Researcher: The target is a guanylate cyclase domain-containing protein from Candidatus Aminicenantes bacterium.

Target sequence: MGSRRRFDYTAIGDTVNLASRLEGACKIYRVPILIGESSAILVRRELLLREVDVVRVVGKTTPVRIYEIIAEKEKATPQEEERVRLFEEALRFYREKAWPEAKIRFELLRDDSLARLYVHRCQEIIEHPPPPDYDGVFVLESK

Starting nanobody, numbered sequentially: QVQLQESGGGLVQAGGSLRLSCAASGNLSRFKLLGWYRQAPGKEREFVAAIIINGSIVYADSVKGRFTISRDNAKNTVYLQMNSLKPEDTAVYYCASLDNDYWGQGTQVTVSS

Co-folded model of the target and the binder:
């Protein structure tokens, strides 16, 4: 897990650090490809994307919305489009800290491994409420 | 130490062809969304074509039927074959891996009328 350079300050001038963390995060989210929002904008007309999370890389203060690639838009099925819509609706409740409501919605997507991850996250938060200053942002660790 | 290096740009008459190459310093399997993007003077960078790691290929509407993206895993290289070039295809063409946010330096393509 080598790094050519470490910076002791937040990622001033090191935008590449996000991409290497997203490659590792694919394992966490069990998705083959993750891209940040700036990259998503470039391909959103051609690809059906799904918002996966809002994350923060250790050493950076600005969170980044990240997406997975579901399908080519021209080949996307109505079922895939509906799953994305329902998932992103549940994710909105999650970010608004309406965790029981988010959990119910994620549970409707039982065949979706990312939705099952969020059911688990909702349950953990409900059972172990976070501090009042929790911003809902998942922190990507360096490993 | 991942690098992307474009080559093959140049000046061509309308209706002509060019082939752009993008050599990667690392294994292509690292690049899960690798493609070509272009930027004309005074315009935003726009999508041209990409190969997704699952083998899917996508094109911008403006280049469909004229451009072909391909890759050669043995050479660790992605190609953009550009046929039936039009003056509006004039731009700097960038090779990029969006999943890694790596961009090449760009290669100029100029299509004269």
């Amino acid at each position: 897990m080598g790094s050519r350079r470490r910076f002791d300050y937040t990622a001033i001038g090191d935008t590449v650090n996000l991409a290497s963390r997203l490659e590792g995060a694919c394992k966490i989210y069990r998705v083959p490809i993750l891209i940040g929002e700036s990259s998503a904008i470039l391909v959103r007309r051609e690809l059906l994307l799904r918002e996966v999370d809002v994350v923060r890389v250790v050493g950076k203060t600005t969170p980044v919305r990240i997406y997975e690639i579901i399908a080519e838009k021209e080949k996307a099925t109505p079922q895939e489009e509906e799953r994305v819509r329902l998932f992103e609706e549940a994710l909105r409740f999650y970010r608004e800290k309406a965790w029981p409501e988010a959990k119910i919605r994620f549970e409707l997507l039982r065949d979706d491994s990312l939705a099952r991850l969020y059911v688990h996250r909702c349950q953990e938060i409900i059972e172990h409420p976070p501090p009042p200053d929790y911003d809902g942002v998942f922190v990507l660790e360096s490993k | 130490q991942v690098q992307l290096q474009e080559s093959g740009g140049g000046l061509v008459q309308a209706g002509g062809s060019l082939r752009l190459s993008c050599a990667a310093s690392g294994n292509l399997s690292r690049f899960k969304l690798l493609g070509w993007y272009r930027q004309a003077p005074g315009k935003e960078r726009e999508f041209v074509a990409a190969i997704i790691i699952n083998g899917s290929i996508v094109y911008a509407d403006s280049v469909k039927g004229r451009f072909t993206i391909s890759r050669d895993n043995a050479k660790n290289t992605v190609y953009l074959q550009m046929n039936s070039l039009k003056p509006e295809d004039t731009a700097v063409y960038y090779c990029a891996s969006l999943d890694n946010d790596y961009w090449g330096q760009g290669t100029q393509v100029t299509v004269s009328s």

Modeller: All structures and changes in binding here come from computer prediction, not laboratory measurement.

Researcher: The first candidate has D99→E, in the nanobody's CDR3 loop. What happens?

Modeller: The modelled interaction gets stronger. D99 only grazes the target's A19, I33, L34 and I35, whereas E99 packs against target I33. Glutamate keeps the charge and adds a methylene, which may supply the necessary reach. Nanobody I53 also gains contact with target P32, while nanobody S56 stops packing against target E72. This becomes the working design.

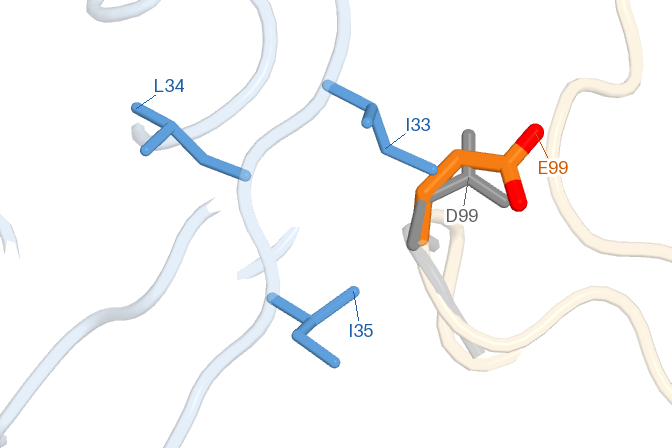
D99→E beside target I33, L34 and I35, with the old side chain gray, the new one orange and target residues blue. Only one of the repeated predictions is pictured each time, with dashes for its possible hydrogen bonds; some don't hold up in repeat predictions, and the text doesn't count them.

Researcher: What about the same substitution further along CDR3, D101→E?

Modeller: Predicted binding is about the same, so the mutation is left out. D101 brushes target A19, while E101 hydrogen-bonds to target S38 in a shifted pose. The nanobody's R30 gains a salt bridge to target E23, and its Y37 and L98 gain hydrogen bonds. However, its F47 and I53 lose their packing on target V43 and P32, respectively. The gains and losses may cancel.

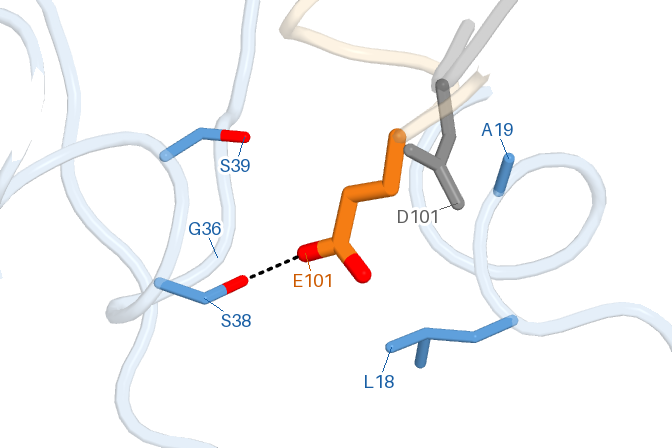
D101→E near target A19, S38 and S39.

Researcher: And I53→T, in CDR2?

Modeller: The modelled interface improves, and T53 joins the working design. Isoleucine packs against target P32, but the smaller, more polar threonine has no consistent contact. Meanwhile, nanobody D101 settles against target T15. A small adjustment in fit could be responsible, though the contacts offer no clear explanation.

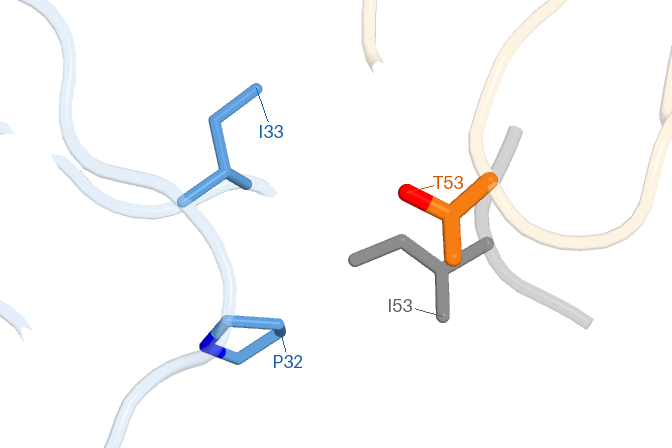
I53→T with target P32 and I33.

Researcher: What do L33→R in CDR1, V58→E in CDR2 and L98→I in CDR3 do together?

Modeller: They are predicted to diminish binding sharply, leaving no reliable pose, and are discarded. In the working design, nanobody L33 rests on target I69, V58 on target E46, L47 and E72, and L98 on target S39. Arginine brings charge to a hydrophobic contact, and glutamate could repel the two target glutamates. Both are plausible liabilities, but the three effects cannot be separated.

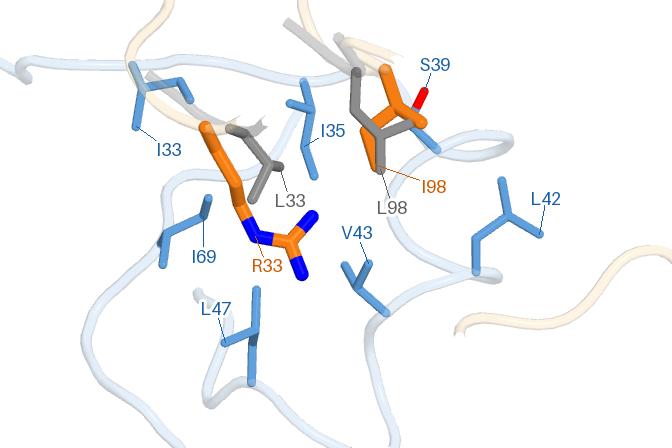
L98→I and L33→R, laid onto the earlier design's pose, near target S39, L42 and I69.

Researcher: Next is T53→I and I57→Y in CDR2, with D101→E.

Modeller: The modelled interaction strengthens, and all three enter the working design. Restored I53 packs against target P32 again, and position 101 trades contact with target T15 for A19. This candidate differs from the earlier D101→E candidate only by Y57, which points to the tyrosine as useful in this setting. The contacts don't show why, since both I57 and Y57 merely skim target E72.

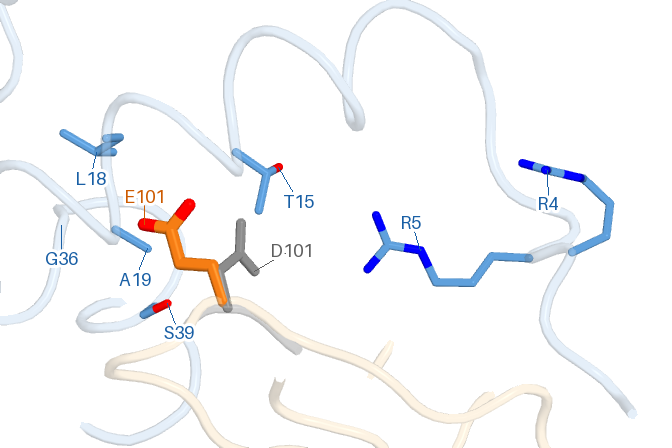
D101→E amid target T15, L18 and A19.

Researcher: How does Y57→L compare?

Modeller: The modelled interface deteriorates, so Y57 stays. Leucine has the same marginal contact with target E72 as tyrosine. The aromatic side chain might help organize CDR2, but that is only an inference.

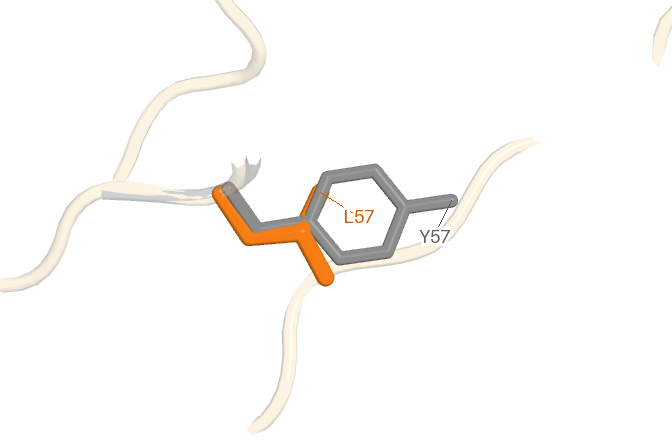
Y57→L, with no target residue close enough to draw.

Researcher: What about Y59→H, also in CDR2?

Modeller: The modelled interaction gets much weaker, and we keep Y59. Tyrosine makes only glancing contact with target E46, yet with histidine the complex has no dependable pose. The smaller, more polar ring may support the nanobody's binding surface less well. Evidently a residue can matter while hardly meeting the target.

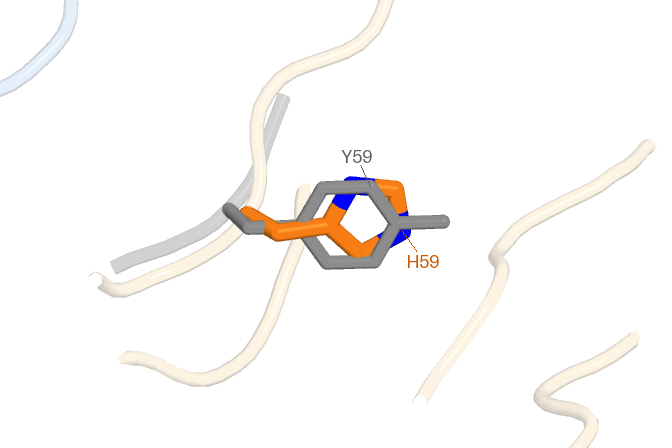
Y59→H, with no target residue near enough to appear.

Researcher: Suppose CDR3 takes L98→V and E101→T.

Modeller: That pair is predicted to diminish binding greatly and is dropped. L98 packs against target S39 and E101 against target A19, but the candidate cannot be placed with confidence. Both replacements are shorter and branch near the backbone, so they may fail to reach those helices. Threonine also removes a charge. Either mutation could be responsible.

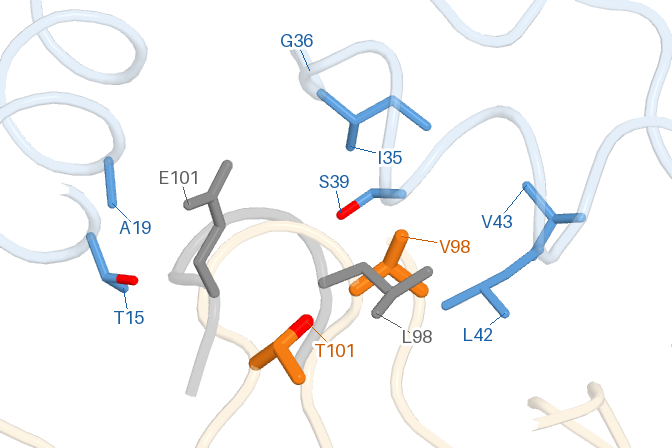
E101→T and L98→V, laid onto the earlier design's pose, near target A19, S39 and L42.

Researcher: And I53→V with L98→W?

Modeller: The modelled interface deteriorates badly, so neither is kept. V53 packs against target I33 instead of P32. W98 still meets target S39 and adds a backbone hydrogen bond to it, but the pose shifts. Nanobody Y37 loses target V43, and nanobody E99 loses target I33. The bulky tryptophan may displace the surrounding surface, although valine could contribute too.

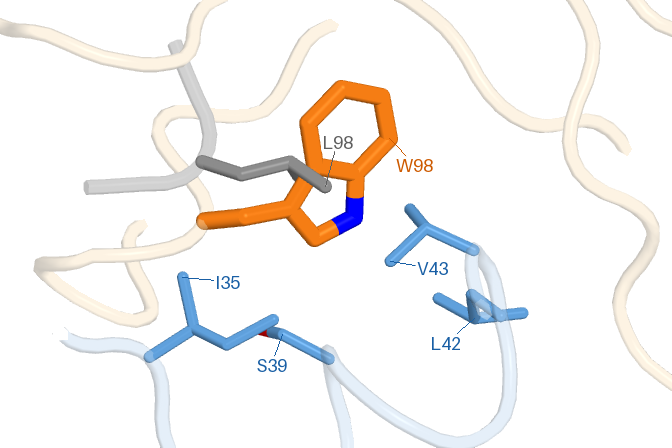
L98→W beside target I35, S39, L42 and V43.

Researcher: What comes of S56→P and Y57→L in CDR2?

Modeller: A much weaker modelled interaction, and the working design stands. S56 hydrogen-bonds to target E72, which proline cannot do, and L57 remains peripheral. Nanobody L98 gains a backbone hydrogen bond to target S39, but the nanobody's Y37 and F47 come off target V43, and its I53 off target P32. Y57→L alone is already unfavorable. Proline seems to add to the cost, perhaps through the lost bond or a constrained backbone.

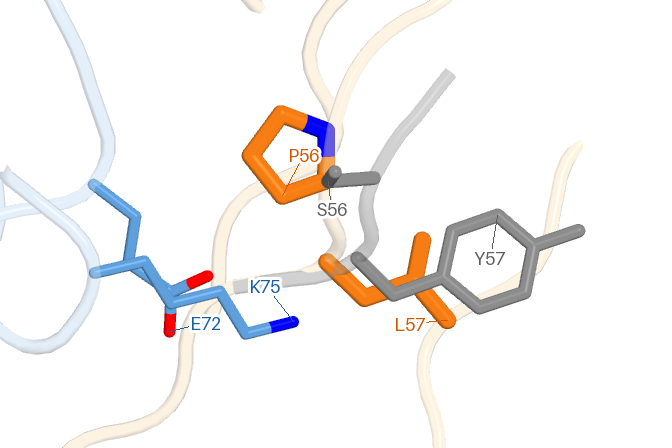
S56→P and Y57→L with target E72 and K75.

Researcher: How does E101→N fare?

Modeller: It is predicted to diminish binding substantially, so E101 remains. Asparagine is shorter and neutral, and it loses the packing on target A19 without finding another steady partner. Nanobody L98 again gains its backbone hydrogen bond to target S39, which does not compensate.

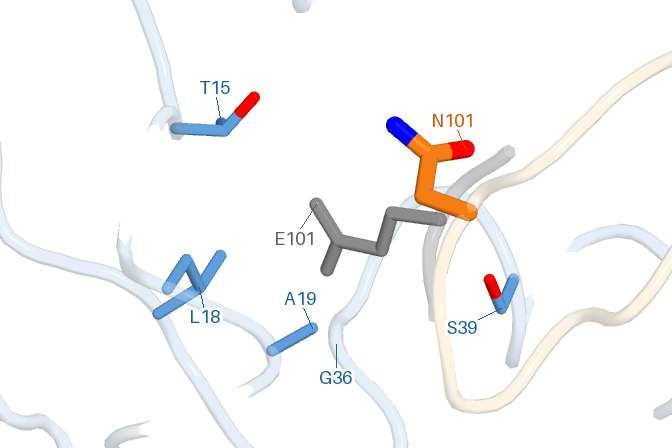
E101→N near target T15, L18 and A19.

Researcher: And removing that side chain with E101→G?

Modeller: Here too the modelled interaction gets far weaker, and we retain glutamate. Glycine gives up target A19 and only grazes target T15. Nanobody Y37 and I53 lose target V43 and P32, respectively, although the L98 backbone bond appears. Since aspartate is tolerated at 101 in earlier designs, negative charge may matter more than length, though neither acid shows a salt bridge.

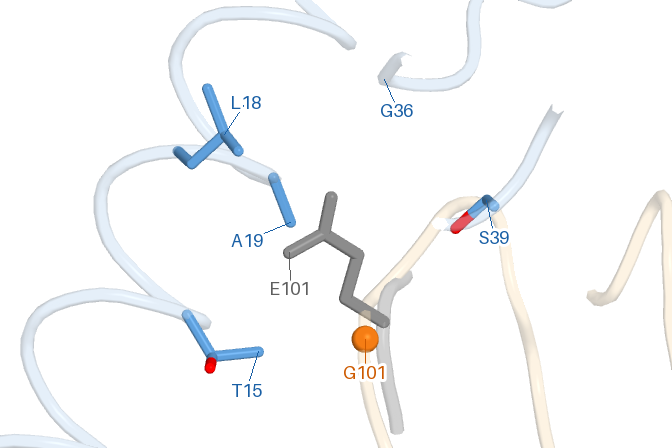
E101→G with target T15, A19 and S39.

Researcher: What about Y57→M together with Y59→F?

Modeller: The modelled interface gets worse, so both tyrosines stay. M57 still just brushes target E72, while F59, lacking the hydroxyl, loses the faint contact with target E46. The nanobody's Y37 and L98 gain hydrogen bonds and its S56 packs against target E72, but packing on target V43 and P32 disappears. Those hydrophobic contacts may be worth more than the additions. Neither mutation can be singled out.

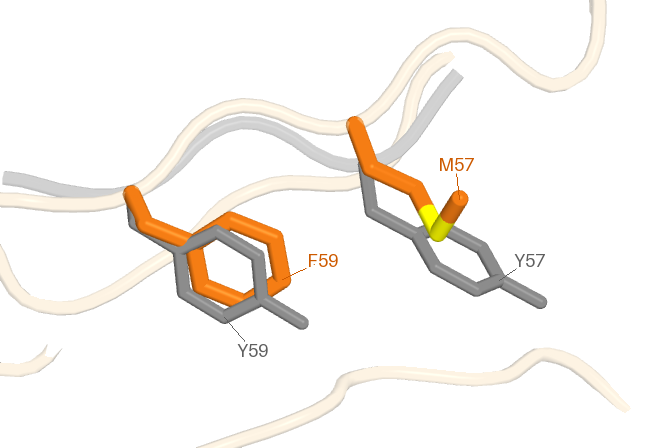
Y57→M and Y59→F, with no target residue within drawing range.

Researcher: Take Y59→N, E99→A and E101→L as one candidate.

Modeller: The modelled interaction weakens drastically, with no trustworthy pose, and the set is rejected. It replaces the tyrosine near target E46 and both CDR3 glutamates, which pack against target I33 and A19. The loss fits the sensitivity already seen at nanobody positions 59 and 101, so it says little about alanine at 99.

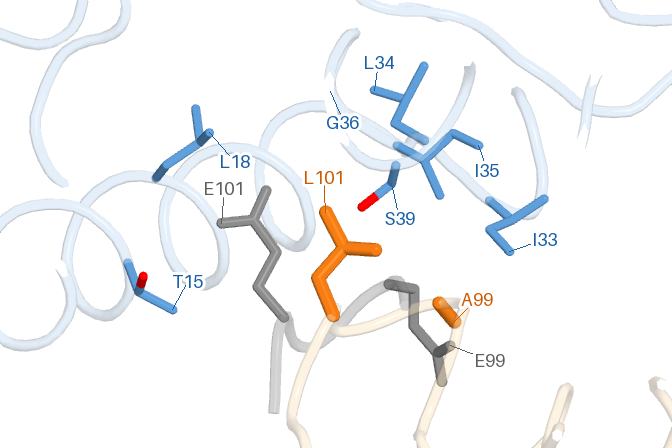
E101→L and E99→A, laid onto the earlier design's pose, near target T15, L18 and I33.

Researcher: What does Y57→T with E101→D give?

Modeller: A steep deterioration in the modelled interface, so we keep neither. No convincing pose remains. Aspartate preserves the charge but shortens the side chain that meets target A19, while threonine removes the ring near target E72. D101 is workable alongside I57 in earlier designs, so threonine or the combination may be the difficulty.

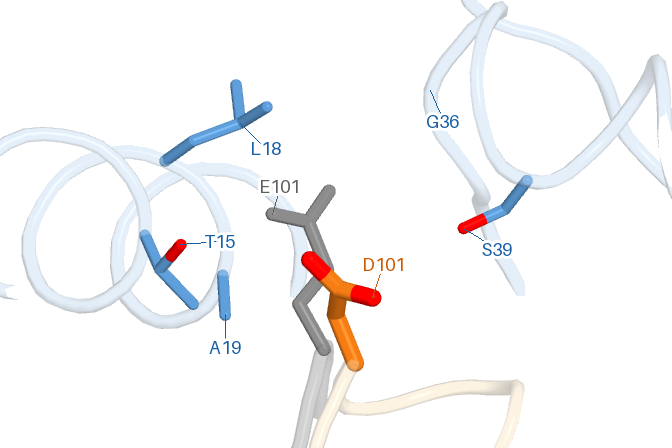
E101→D, laid onto the earlier design's pose, near target T15, L18 and A19.

Researcher: And N54→D in CDR2, with E99→D and E101→D?

Modeller: These are predicted to diminish binding severely and are not adopted. Again the pose is unresolved. N54 has no steady target contact, and the other mutations shorten the side chains meeting target I33 and A19. The starting nanobody has both CDR3 aspartates and still docks, so shortening alone seems an incomplete explanation. The new charge at 54 may contribute.

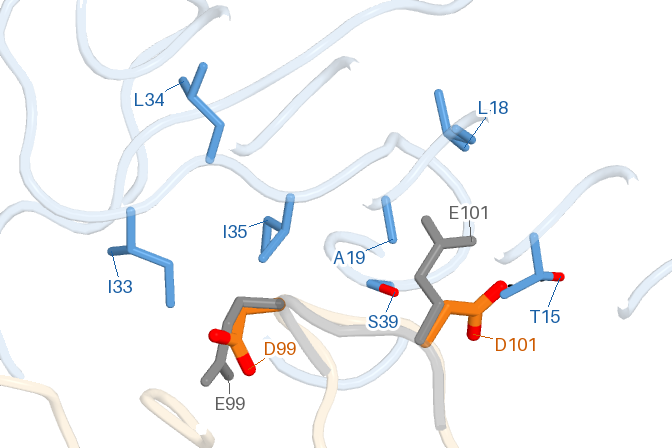
E99→D and E101→D with target A19, I33 and I35.

Researcher: What happens with S29→L in CDR1 and Y102→N in CDR3?

Modeller: The pair is predicted to boost binding, and both go into the working design. Neither position touches the target consistently, before or after, so direct contacts do not explain the gain. An effect on loop shape is possible, and the credit cannot be divided.

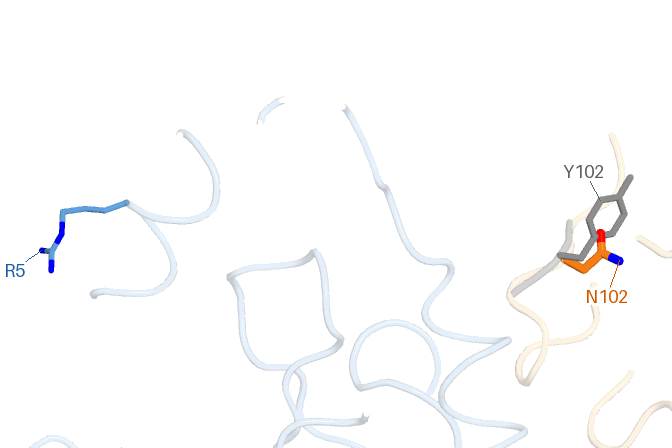
Y102→N near target R5.

Researcher: And reversing a CDR1 charge with R30→E?

Modeller: The modelled interaction is essentially unchanged, so R30 stays. Neither side chain has a steady target contact. The salt bridge to target E23 seen in an earlier, shifted pose appears to play no part here.

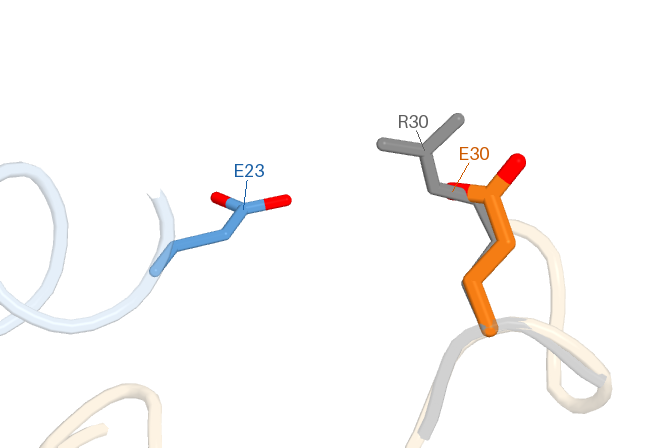
R30→E near target E23.

Researcher: Which design comes out best overall?

Modeller: The one carrying S29→L, I57→Y, D99→E, D101→E and Y102→N, with position 53 back to isoleucine. Its modelled interaction is much stronger than the starting nanobody's, and its interface is predicted with confidence.

Final sequence: QVQLQESGGGLVQAGGSLRLSCAASGNLLRFKLLGWYRQAPGKEREFVAAIIINGSYVYADSVKGRFTISRDNAKNTVYLQMNSLKPEDTAVYYCASLENENWGQGTQVTVSS

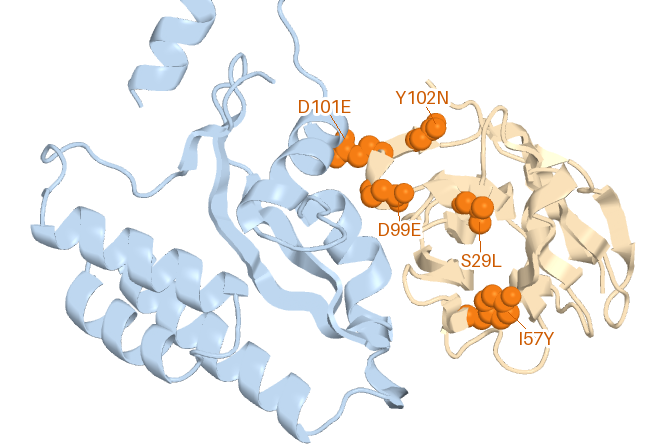
The final complex, with the target pale blue, the nanobody pale orange and side chains that differ from the start as orange spheres.

Researcher: What does this target want from a binder?

Modeller: The predictions favor broad hydrophobic packing with polar contacts around it. The nanobody's Y37, F47, L98 and W103 cover the target helix bearing L42 and V43, while its L33, I52 and V58 meet the target's strand residues I69 and L47. Nanobody K32 hydrogen-bonds to the backbone of target P32, and nanobody K64 forms a salt bridge with target E74. Several of these positions are never varied, so their importance is inferred from contacts.

In CDR3, the predictions favor glutamate at 99 against target I33, and an acidic residue at 101, where glutamate meets target A19. In CDR2, they favor tyrosines at 57 and 59 despite their sparse contacts, while 53 accepts isoleucine or threonine. L29 and N102 are supported only as a pair.

They argue against asparagine or glycine at nanobody position 101, histidine at 59 and leucine at 57. Replacing L98, putting proline at 56 or adding charge at 33 and 58 also looks risky, though that evidence comes from combined mutations. Extra hydrogen bonds bring no predicted gain in candidates that give up packing on target V43 and P32.